# A helical minibinder against a Burkholderiales DUF1289 protein

The binder covered a surface of the Burkholderiales DUF1289 domain-containing protein where a cysteine-bearing loop lay beside a helix, forming a nonpolar patch bordered by charged side chains. All structures and binding effects described here were computed, not measured, and may be mistaken.

Target sequence: MADIPSTPSLEAEARRLAREDAVRRVAARADTVALAGDDVPSPCISVCRIDAHAGLCEGCFRTLDEISGWSRASPAAKRAVWQAIRLRMTAG

Starting binder, 68 residues: SRARLFDRMLRAGKSRKALHRFIRRALRRHVSERIIRKFLRAVDAAIEGSPDARHAITSFLAQIEANQ

Here is the predicted structure of the unmutated complex.
């Protein structure tokens, strides 16, 4: 890897590390979703930092609408949200 | 803090209109109207007992307050 940031701020580095941790934790949860029956696990890892422009959580990678609708969603709809999360984690 | 006040209002059973007004006033200088409407839907979910929605709201209120 040849790219070195010229002047990384402490805040930017901390946010990058937090995102990497969130990706690892959510991806580990995602691996268990295929084995779940109708009890599809929530992607929440108790880290909620909402991007003010997009309304996207940087901890669980759901939109506000996906968070708001989770408890009423069918198992199929919950699995669709998990598919969207996987795409967002890969910077798709 | 506004996060604590929101949580107190929610637990006290304040009306949907009161909670919506509070959230609009708290967010109007920080996010677009489109995002405010998404937060208002999250308020409705929190009223119905969604812990994920409640946490998203209180965390964002704390986030904007920390940036002052």
């Amino acid at each position: 890897m040849a790219d070195i940031p010229s002047t990384p701020s402490l805040e930017a580095e901390a946010r990058r590390l937090a995102r990497e941790d969130a990706v690892r934790r959510v991806a580990a949860r995602a691996d268990t979703v295929a084995l779940a029956g109708d009890d599809v696990p929530s992607p929440c890892i108790s880290v909620c930092r909402i991007d003010a422009h997009a309304g996207l959580c940087e901890g669980c990678f759901r939109t506000l609408d996906e968070i708001s609708g989770w408890s009423r969603a069918s198992p199929a709809a919950k699995r669709a949200v998990w598919q969207a999360i996987r795409l967002r984690m890969t910077a798709g | 803090s506004r996060a604590r006040l929101f949580d107190r209002m929610l637990r006290a059973g304040k009306s949907r209109k009161a909670l919506h007004r509070f959230i609009r006033r708290a967010l109007r200088r920080h996010v677009s109207e489109r995002i405010i409407r998404k937060f208002l839907r999250a308020v409705d979910a929190a009223i119905e007992g969604s812990p994920d929605a409640r946490h998203a709201i209180t965390s964002f209120l704390a986030q904007i307050e920390a940036n002052q």

The binder's third helix lay against the target helix, with Lys38 and Arg41 forming salt bridges to target Asp65, and Glu48 pairing with target Arg72. Its fourth helix followed the target loop. There Asp52 bonded to target Ser42 and Arg62, while Gln63 made a hydrogen bond to the backbone of target Ile50.

Each design was made from the baseline, the best binder so far, and compared with it. Residues belong to the binder unless identified as the target's.

## The nonpolar patch and its borders

The replacement Ala56→Leu, in the fourth helix, was predicted to strengthen binding. Alanine had contacted only target Ile67, whereas leucine also reached target Ile50 and Leu64. The longer side chain probably filled space among these aliphatic residues, outweighing a lost contact between Val31 and target Ala52. This design became the baseline.

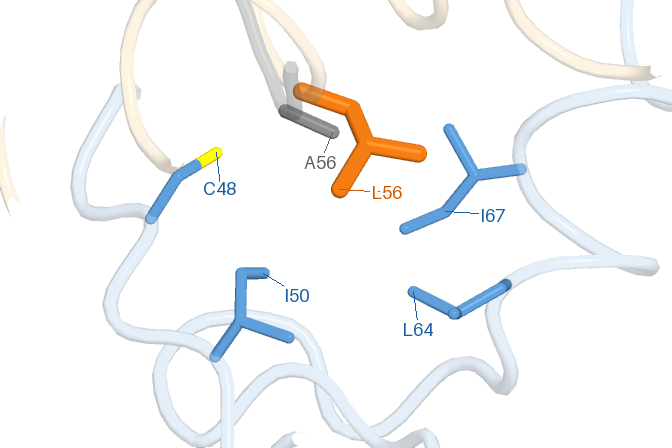
Ala56→Leu, with the old side chain in gray, the new one in orange, and target Cys48, Ile50, Leu64 and Ile67 in blue. These views use one predicted model apiece and draw its polar contacts as dashes; the text follows the consensus of the predictions, so the two can differ.

Combining Lys38→His, Ser59→Tyr and Gln63→Tyr gave much lower predicted affinity. The complex could not be modelled reliably, so the new contacts were unknown. Histidine, shorter than lysine and mostly neutral, would be a poorer partner for target Asp65, and the tyrosines may have crowded the loop at target Cys48 and Ile50.

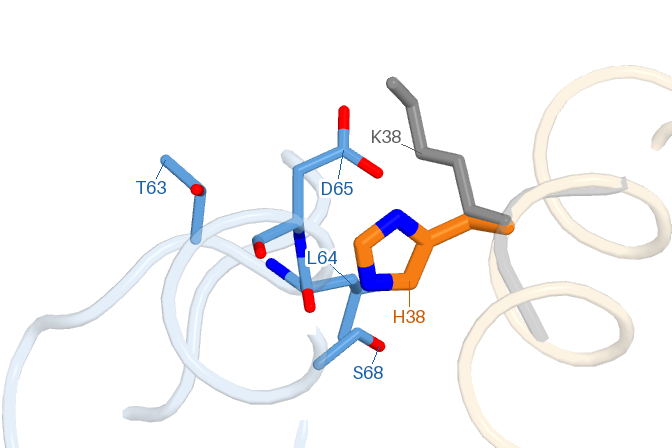
Lys38→His overlaid on the baseline pose, near target Leu64, Asp65 and Ser68.

Phe60→Tyr left predicted affinity about the same. Either ring rested against target Ile50 and Ala52, and the added hydroxyl appeared to offer nothing further. Phenylalanine was kept.

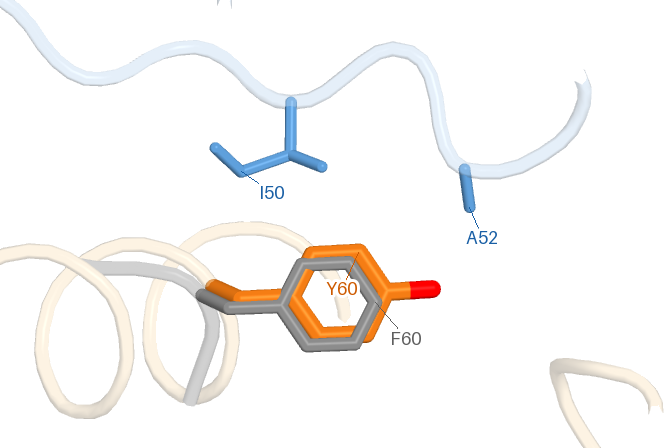
Phe60→Tyr beside target Ile50 and Ala52.

A design with Ile35→Ala, Lys38→His and Glu48→Tyr underperformed badly in silico and yielded no dependable binding geometry. Ile35 had only grazed the target, but Lys38 and Glu48 had paired with target Asp65 and Arg72, respectively. Losing those charges was a plausible cause, although no replacement was isolated.

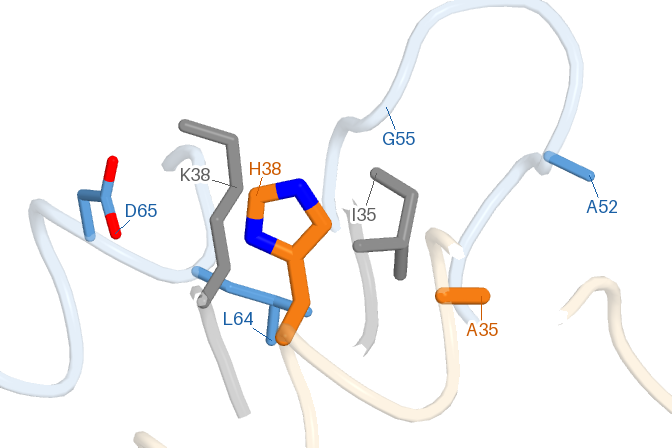
Lys38→His and Ile35→Ala with target Ala52, Gly55, Leu64 and Asp65.

## The charged rim and the third helix

Together, Arg41→Tyr, Glu48→Trp and Asp52→Arg were predicted to weaken binding greatly. Each original residue had formed a salt bridge, and the new arginine would put a positive charge near target Arg62. Repulsion and lost pairing could account for the result, but the binder's placement was too uncertain to confirm this.

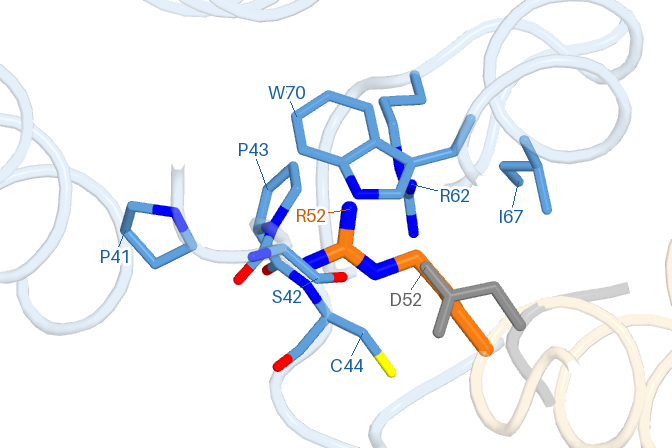
Asp52→Arg superimposed on the baseline pose, among target Ser42, Cys44, Arg62 and Trp70.

With Ser50→Asp alone, predicted affinity was far lower. The serine sat in the loop between the third and fourth helices, just brushing target Ile67 and Ser71, and the variant had no trustworthy pose. Such slight contacts did not explain the loss; aspartate may have been costly to shield from water or may have disturbed the loop.

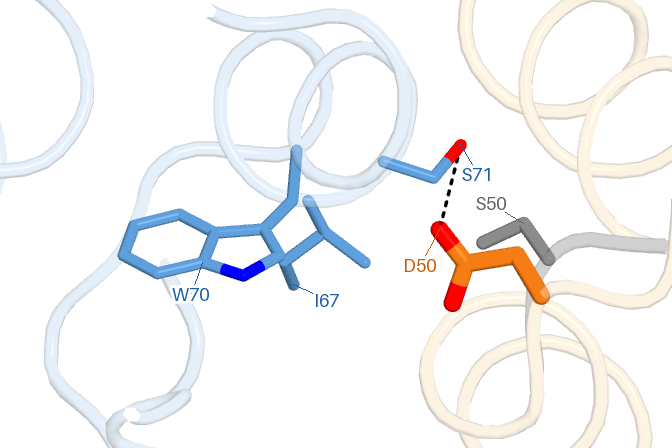
Ser50→Asp near target Ile67, Trp70 and Ser71.

Arg41→Gln performed on a par with the baseline in silico and was not adopted. The salt bridge to target Asp65 gave way to faint contact with target Asp65 and Ser68, while Ile35 settled against target Leu64. This bridge seemed dispensable, at least with Lys38 still present.

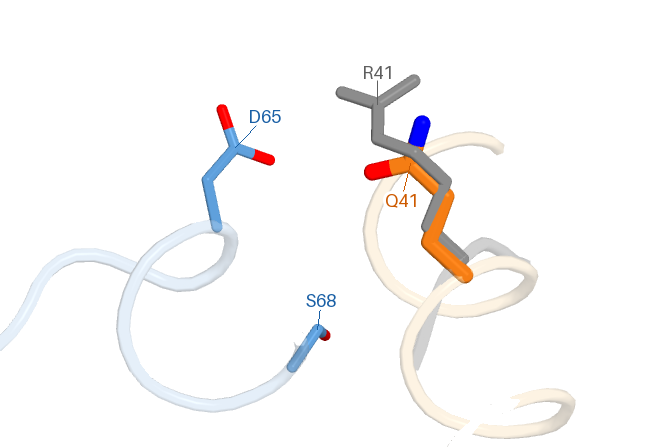
Arg41→Gln beside target Asp65 and Ser68.

Predicted affinity fell sharply with Ile35→Met, Ala42→Leu and Phe60→Leu. In the baseline, the backbone of Ala42 had hydrogen-bonded to target Ser68, and Phe60 had covered target Ile50 and Ala52. Adding bulk to the third helix while removing a ring from the fourth may have spoiled the fit, but no reliable structure emerged to show how.

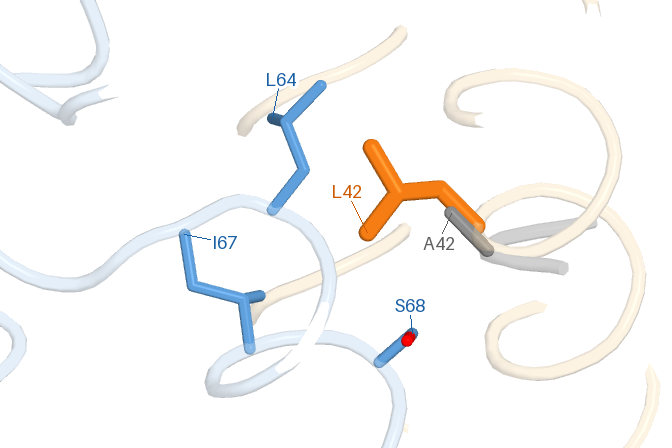
Ala42→Leu facing target Leu64, Ile67 and Ser68.

The design carrying Arg41→His, Asp52→Tyr and Ala53→Gly strongly underperformed in silico and could not be placed with confidence. Tyrosine could not reproduce the salt bridge from Asp52 to target Arg62. Ala53 had hardly met target Ile67, but glycine might have loosened the fourth helix. These effects could not be separated from the loss of Arg41.

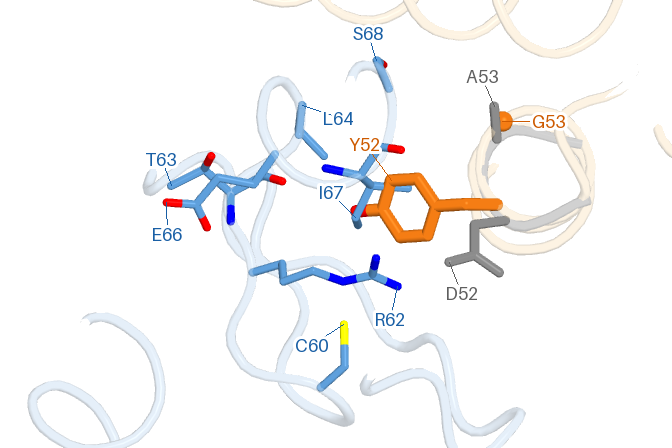
Asp52→Tyr and Ala53→Gly laid over the baseline pose, near target Arg62, Leu64, Ile67 and Ser68.

## The cysteine-bearing loop and the adjoining helix

Arg2→Leu, Ile35→Met and His55→Leu made little difference to predicted binding. Position 2 had no lasting target contact in either form. Met35 lay more closely against target Ala52, Gly55 and Leu64, and Leu55 reached target Ser46 as well as the target Cys48 that histidine had touched. The added contact brought no net gain, and the baseline stood.

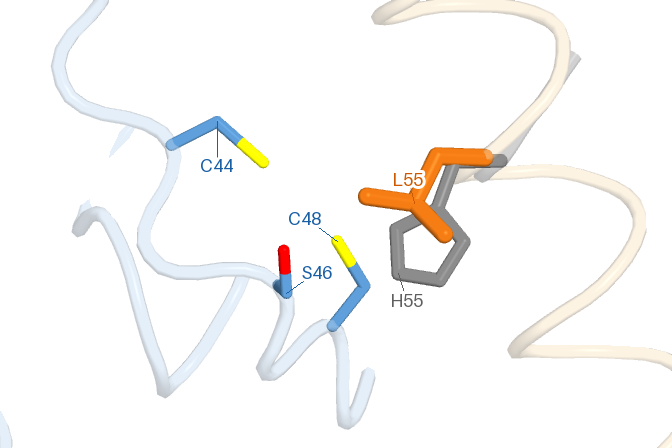
His55→Leu beside target Cys44, Ser46 and Cys48.

A design combining Ala42→Leu, His55→Leu and Leu56→Ala outperformed the baseline in silico. Where Ala42 had offered a backbone hydrogen bond, Leu42 nestled against target Leu64, Ile67 and Ser68. Leu55 covered target Ser46 and Cys48, Ala56 kept only marginal contacts, and Gln63 gained contact with target Arg49.

Leu42 thus seemed to take over much of the surface that Leu56 had occupied. Competition for that space might explain why Ala42→Leu had fared poorly in the earlier combination, which retained Leu56, although neither design isolated it. All three replacements were carried into the new baseline.

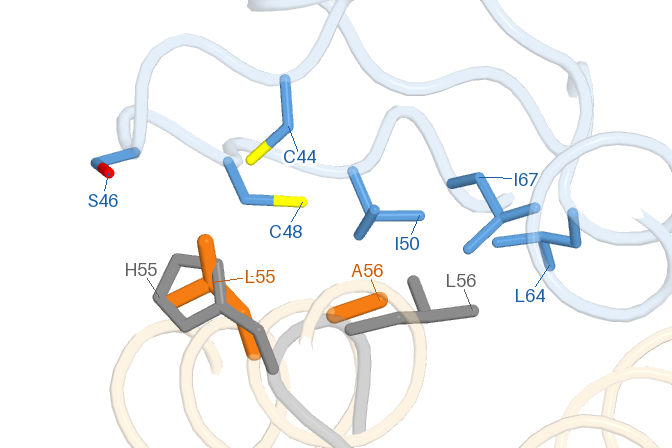
His55→Leu and Leu56→Ala with target Ser46, Cys48, Ile50, Leu64 and Ile67.

Gln63→Met was predicted to weaken binding substantially. Glutamine had lain along target Arg49 and hydrogen-bonded to the backbone of target Ile50, whereas methionine merely skimmed that isoleucine. Because the side chains are similar in size, the result pointed to the amide, which can satisfy an exposed backbone group as a thioether cannot.

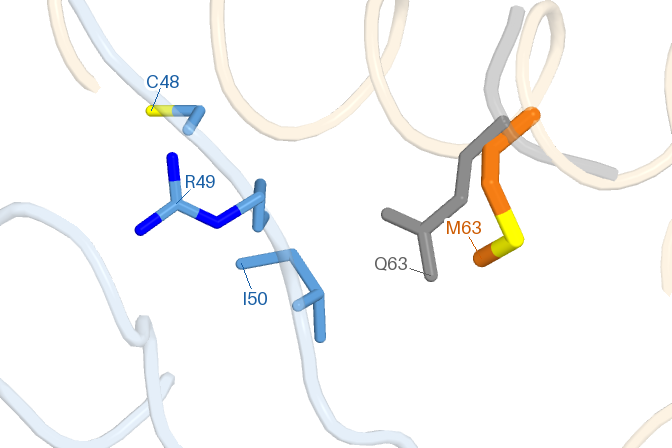
Gln63→Met near target Cys48, Arg49 and Ile50.

Predicted affinity was much lower after Val31→Leu, Lys38→Leu and Asp52→Tyr, and the binding mode was unresolved. Val31 had been peripheral. The other replacements removed the charges that paired with target Asp65 and Arg62, which seemed the likelier explanation.

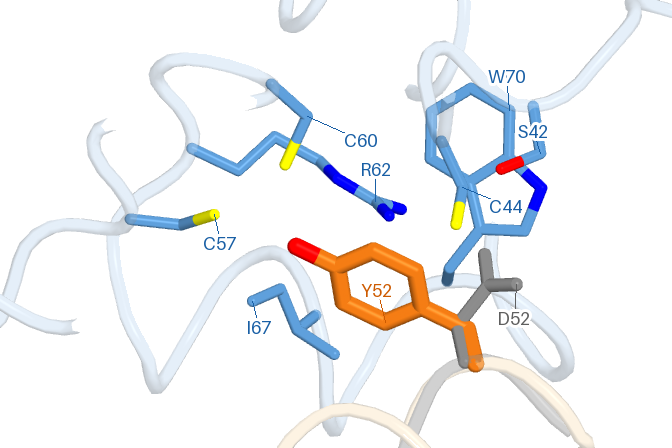
Asp52→Tyr overlaid on the baseline pose, among target Ser42, Cys44, Arg62 and Trp70.

Leu42→Val, Ala45→Gly and Leu55→Phe together underperformed by a wide margin in silico. Valine no longer reached target Ile67, and glycine lost alanine's contact with target Ser68, while phenylalanine kept leucine's partners. Phe39 and Ala56 gained contact with target Ile50 and Ile67, respectively, but Gln63 lost target Arg49. A thinner, less stable third helix may have contributed, since valine and glycine both favor helices less than the residues they replaced.

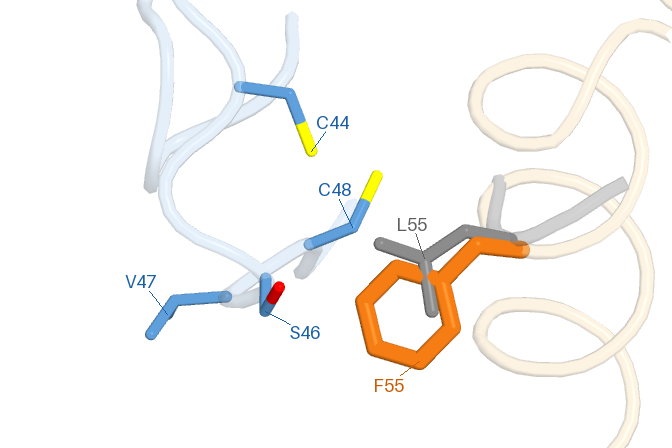
Leu55→Phe beside target Cys44, Ser46, Val47 and Cys48.

## Around target Ala52 and Ile67

On this baseline, Phe60→Tyr produced no appreciable change in predicted affinity. Tyrosine again met target Ile50 and Ala52 just as phenylalanine did, suggesting that the shared ring supplied the contact. The replacement was not kept.

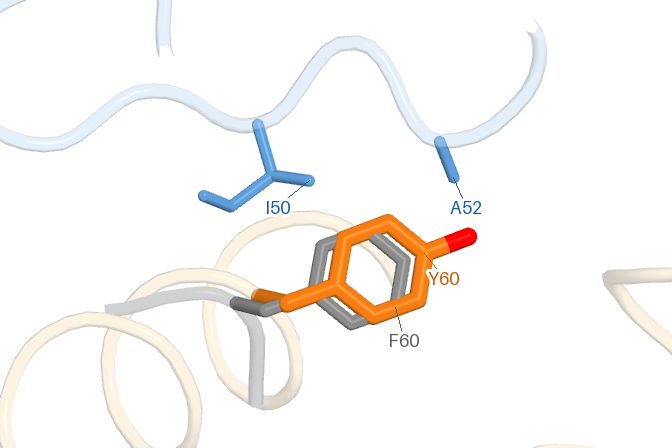
Phe60→Tyr with target Ile50 and Ala52.

Ile35→Met by itself roughly matched the baseline in silico. Isoleucine had sat at the fringe of target Ala52, Gly55 and Leu64, and methionine made firmer contact with the glycine. The position appeared to accept either nonpolar side chain, and isoleucine stayed.

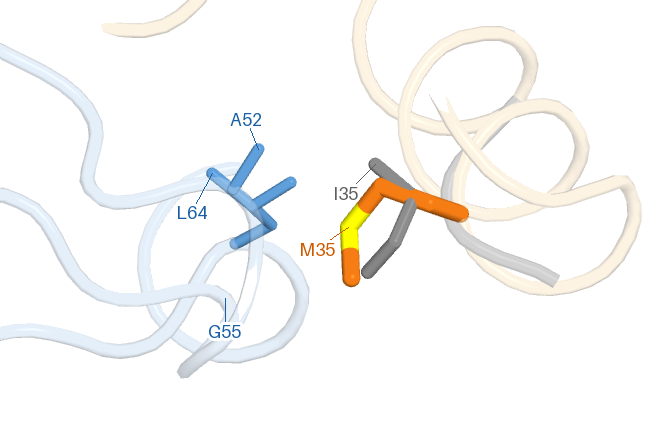
Ile35→Met near target Ala52, Gly55 and Leu64.

Leu42→Phe was predicted to weaken binding severely. Leucine had fitted against target Leu64, Ile67 and Ser68, but phenylalanine gave no convincing complex. Both are hydrophobic, so the larger, rigid ring probably did not fit the space.

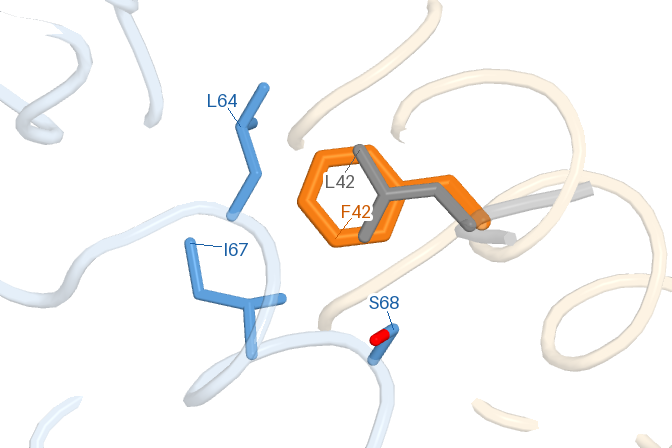
Leu42→Phe facing target Leu64, Ile67 and Ser68.

For Val31→Trp, Arg41→Thr and Leu42→Gln, predicted affinity was far lower, and the binder's position was uncertain. Glutamine would bring a polar amide against target Leu64 and Ile67. The bulky tryptophan near target Ala52 or the lost bridge to target Asp65 could also have contributed.

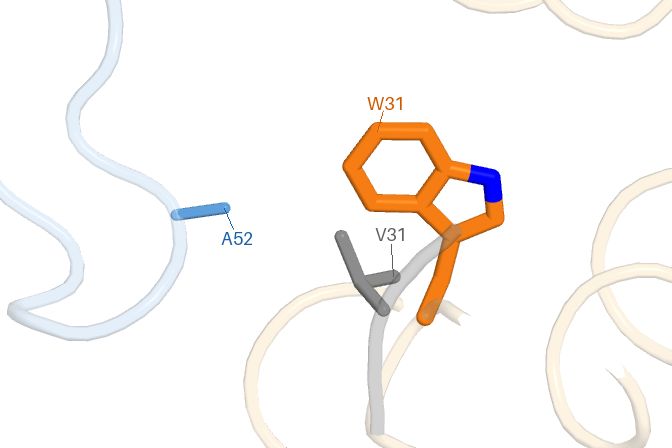
Val31→Trp superimposed on the baseline pose, beside target Ala52.

Ala53→Ser left predicted binding essentially unchanged and was not retained. Alanine had made glancing contact with target Ile67, and serine approached target Ile67 and Ser68 just as loosely, apparently finding no useful partner for its hydroxyl.

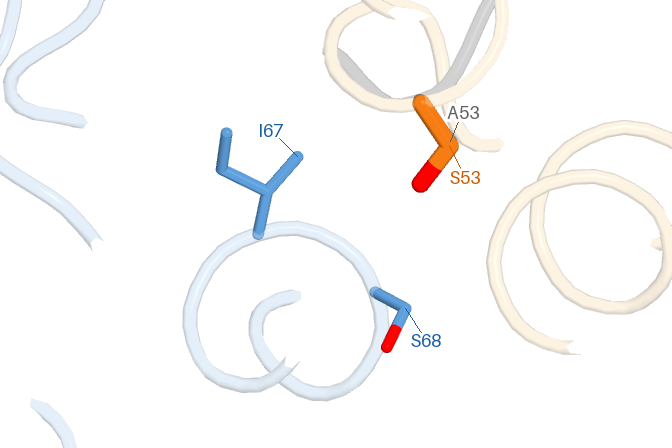
Ala53→Ser near target Ile67 and Ser68.

## The whole interface

The best design overall came from combining Ala42→Leu, His55→Leu and Leu56→Ala. With position 56 restored, it differed from the start only at Leu42 and Leu55. Its predicted affinity was far higher than the starting binder's, and its interface was modelled with confidence.

Final binder: SRARLFDRMLRAGKSRKALHRFIRRALRRHVSERIIRKFLRLVDAAIEGSPDARLAITSFLAQIEANQ

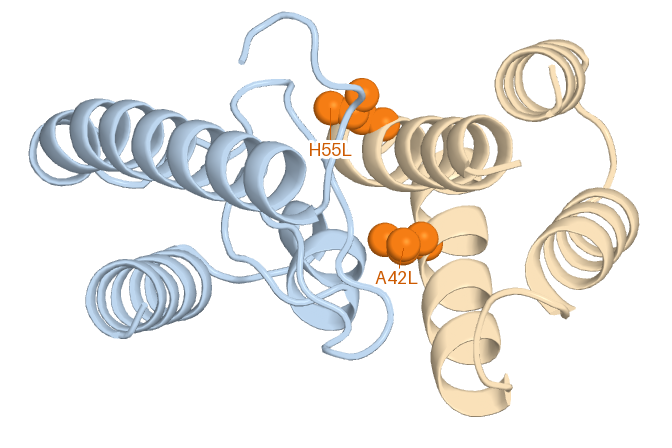
The final complex, with the target in pale blue, the binder in pale orange, and the changed side chains Leu42 and Leu55 as orange spheres.

The predictions favored a binder that covered target Leu64 and Ile67 with a medium-sized aliphatic side chain. Leucine served at position 56 or, in the best combination, at position 42 alongside Leu55 on target Ser46 and Cys48. Phe39, Ala45 and Ser59 extended the contact, and either phenylalanine or tyrosine at position 60 suited target Ile50 and Ala52.

Around that patch, the predictions favored matched polar groups. The clearest case was Gln63 at the backbone of target Ile50. Asp52, facing target Ser42 and Arg62, and Lys38, facing target Asp65, also looked worth preserving, though they were only replaced in combinations. Positions 35, 41 and 53 tolerated methionine, glutamine and serine, respectively, without gain.

The predictions argued against phenylalanine at position 42, aspartate at 50 and methionine at 63, and against removing several interface charges at once. They favored nonpolar side chains sized to the available space, with the surrounding polar partners kept in place.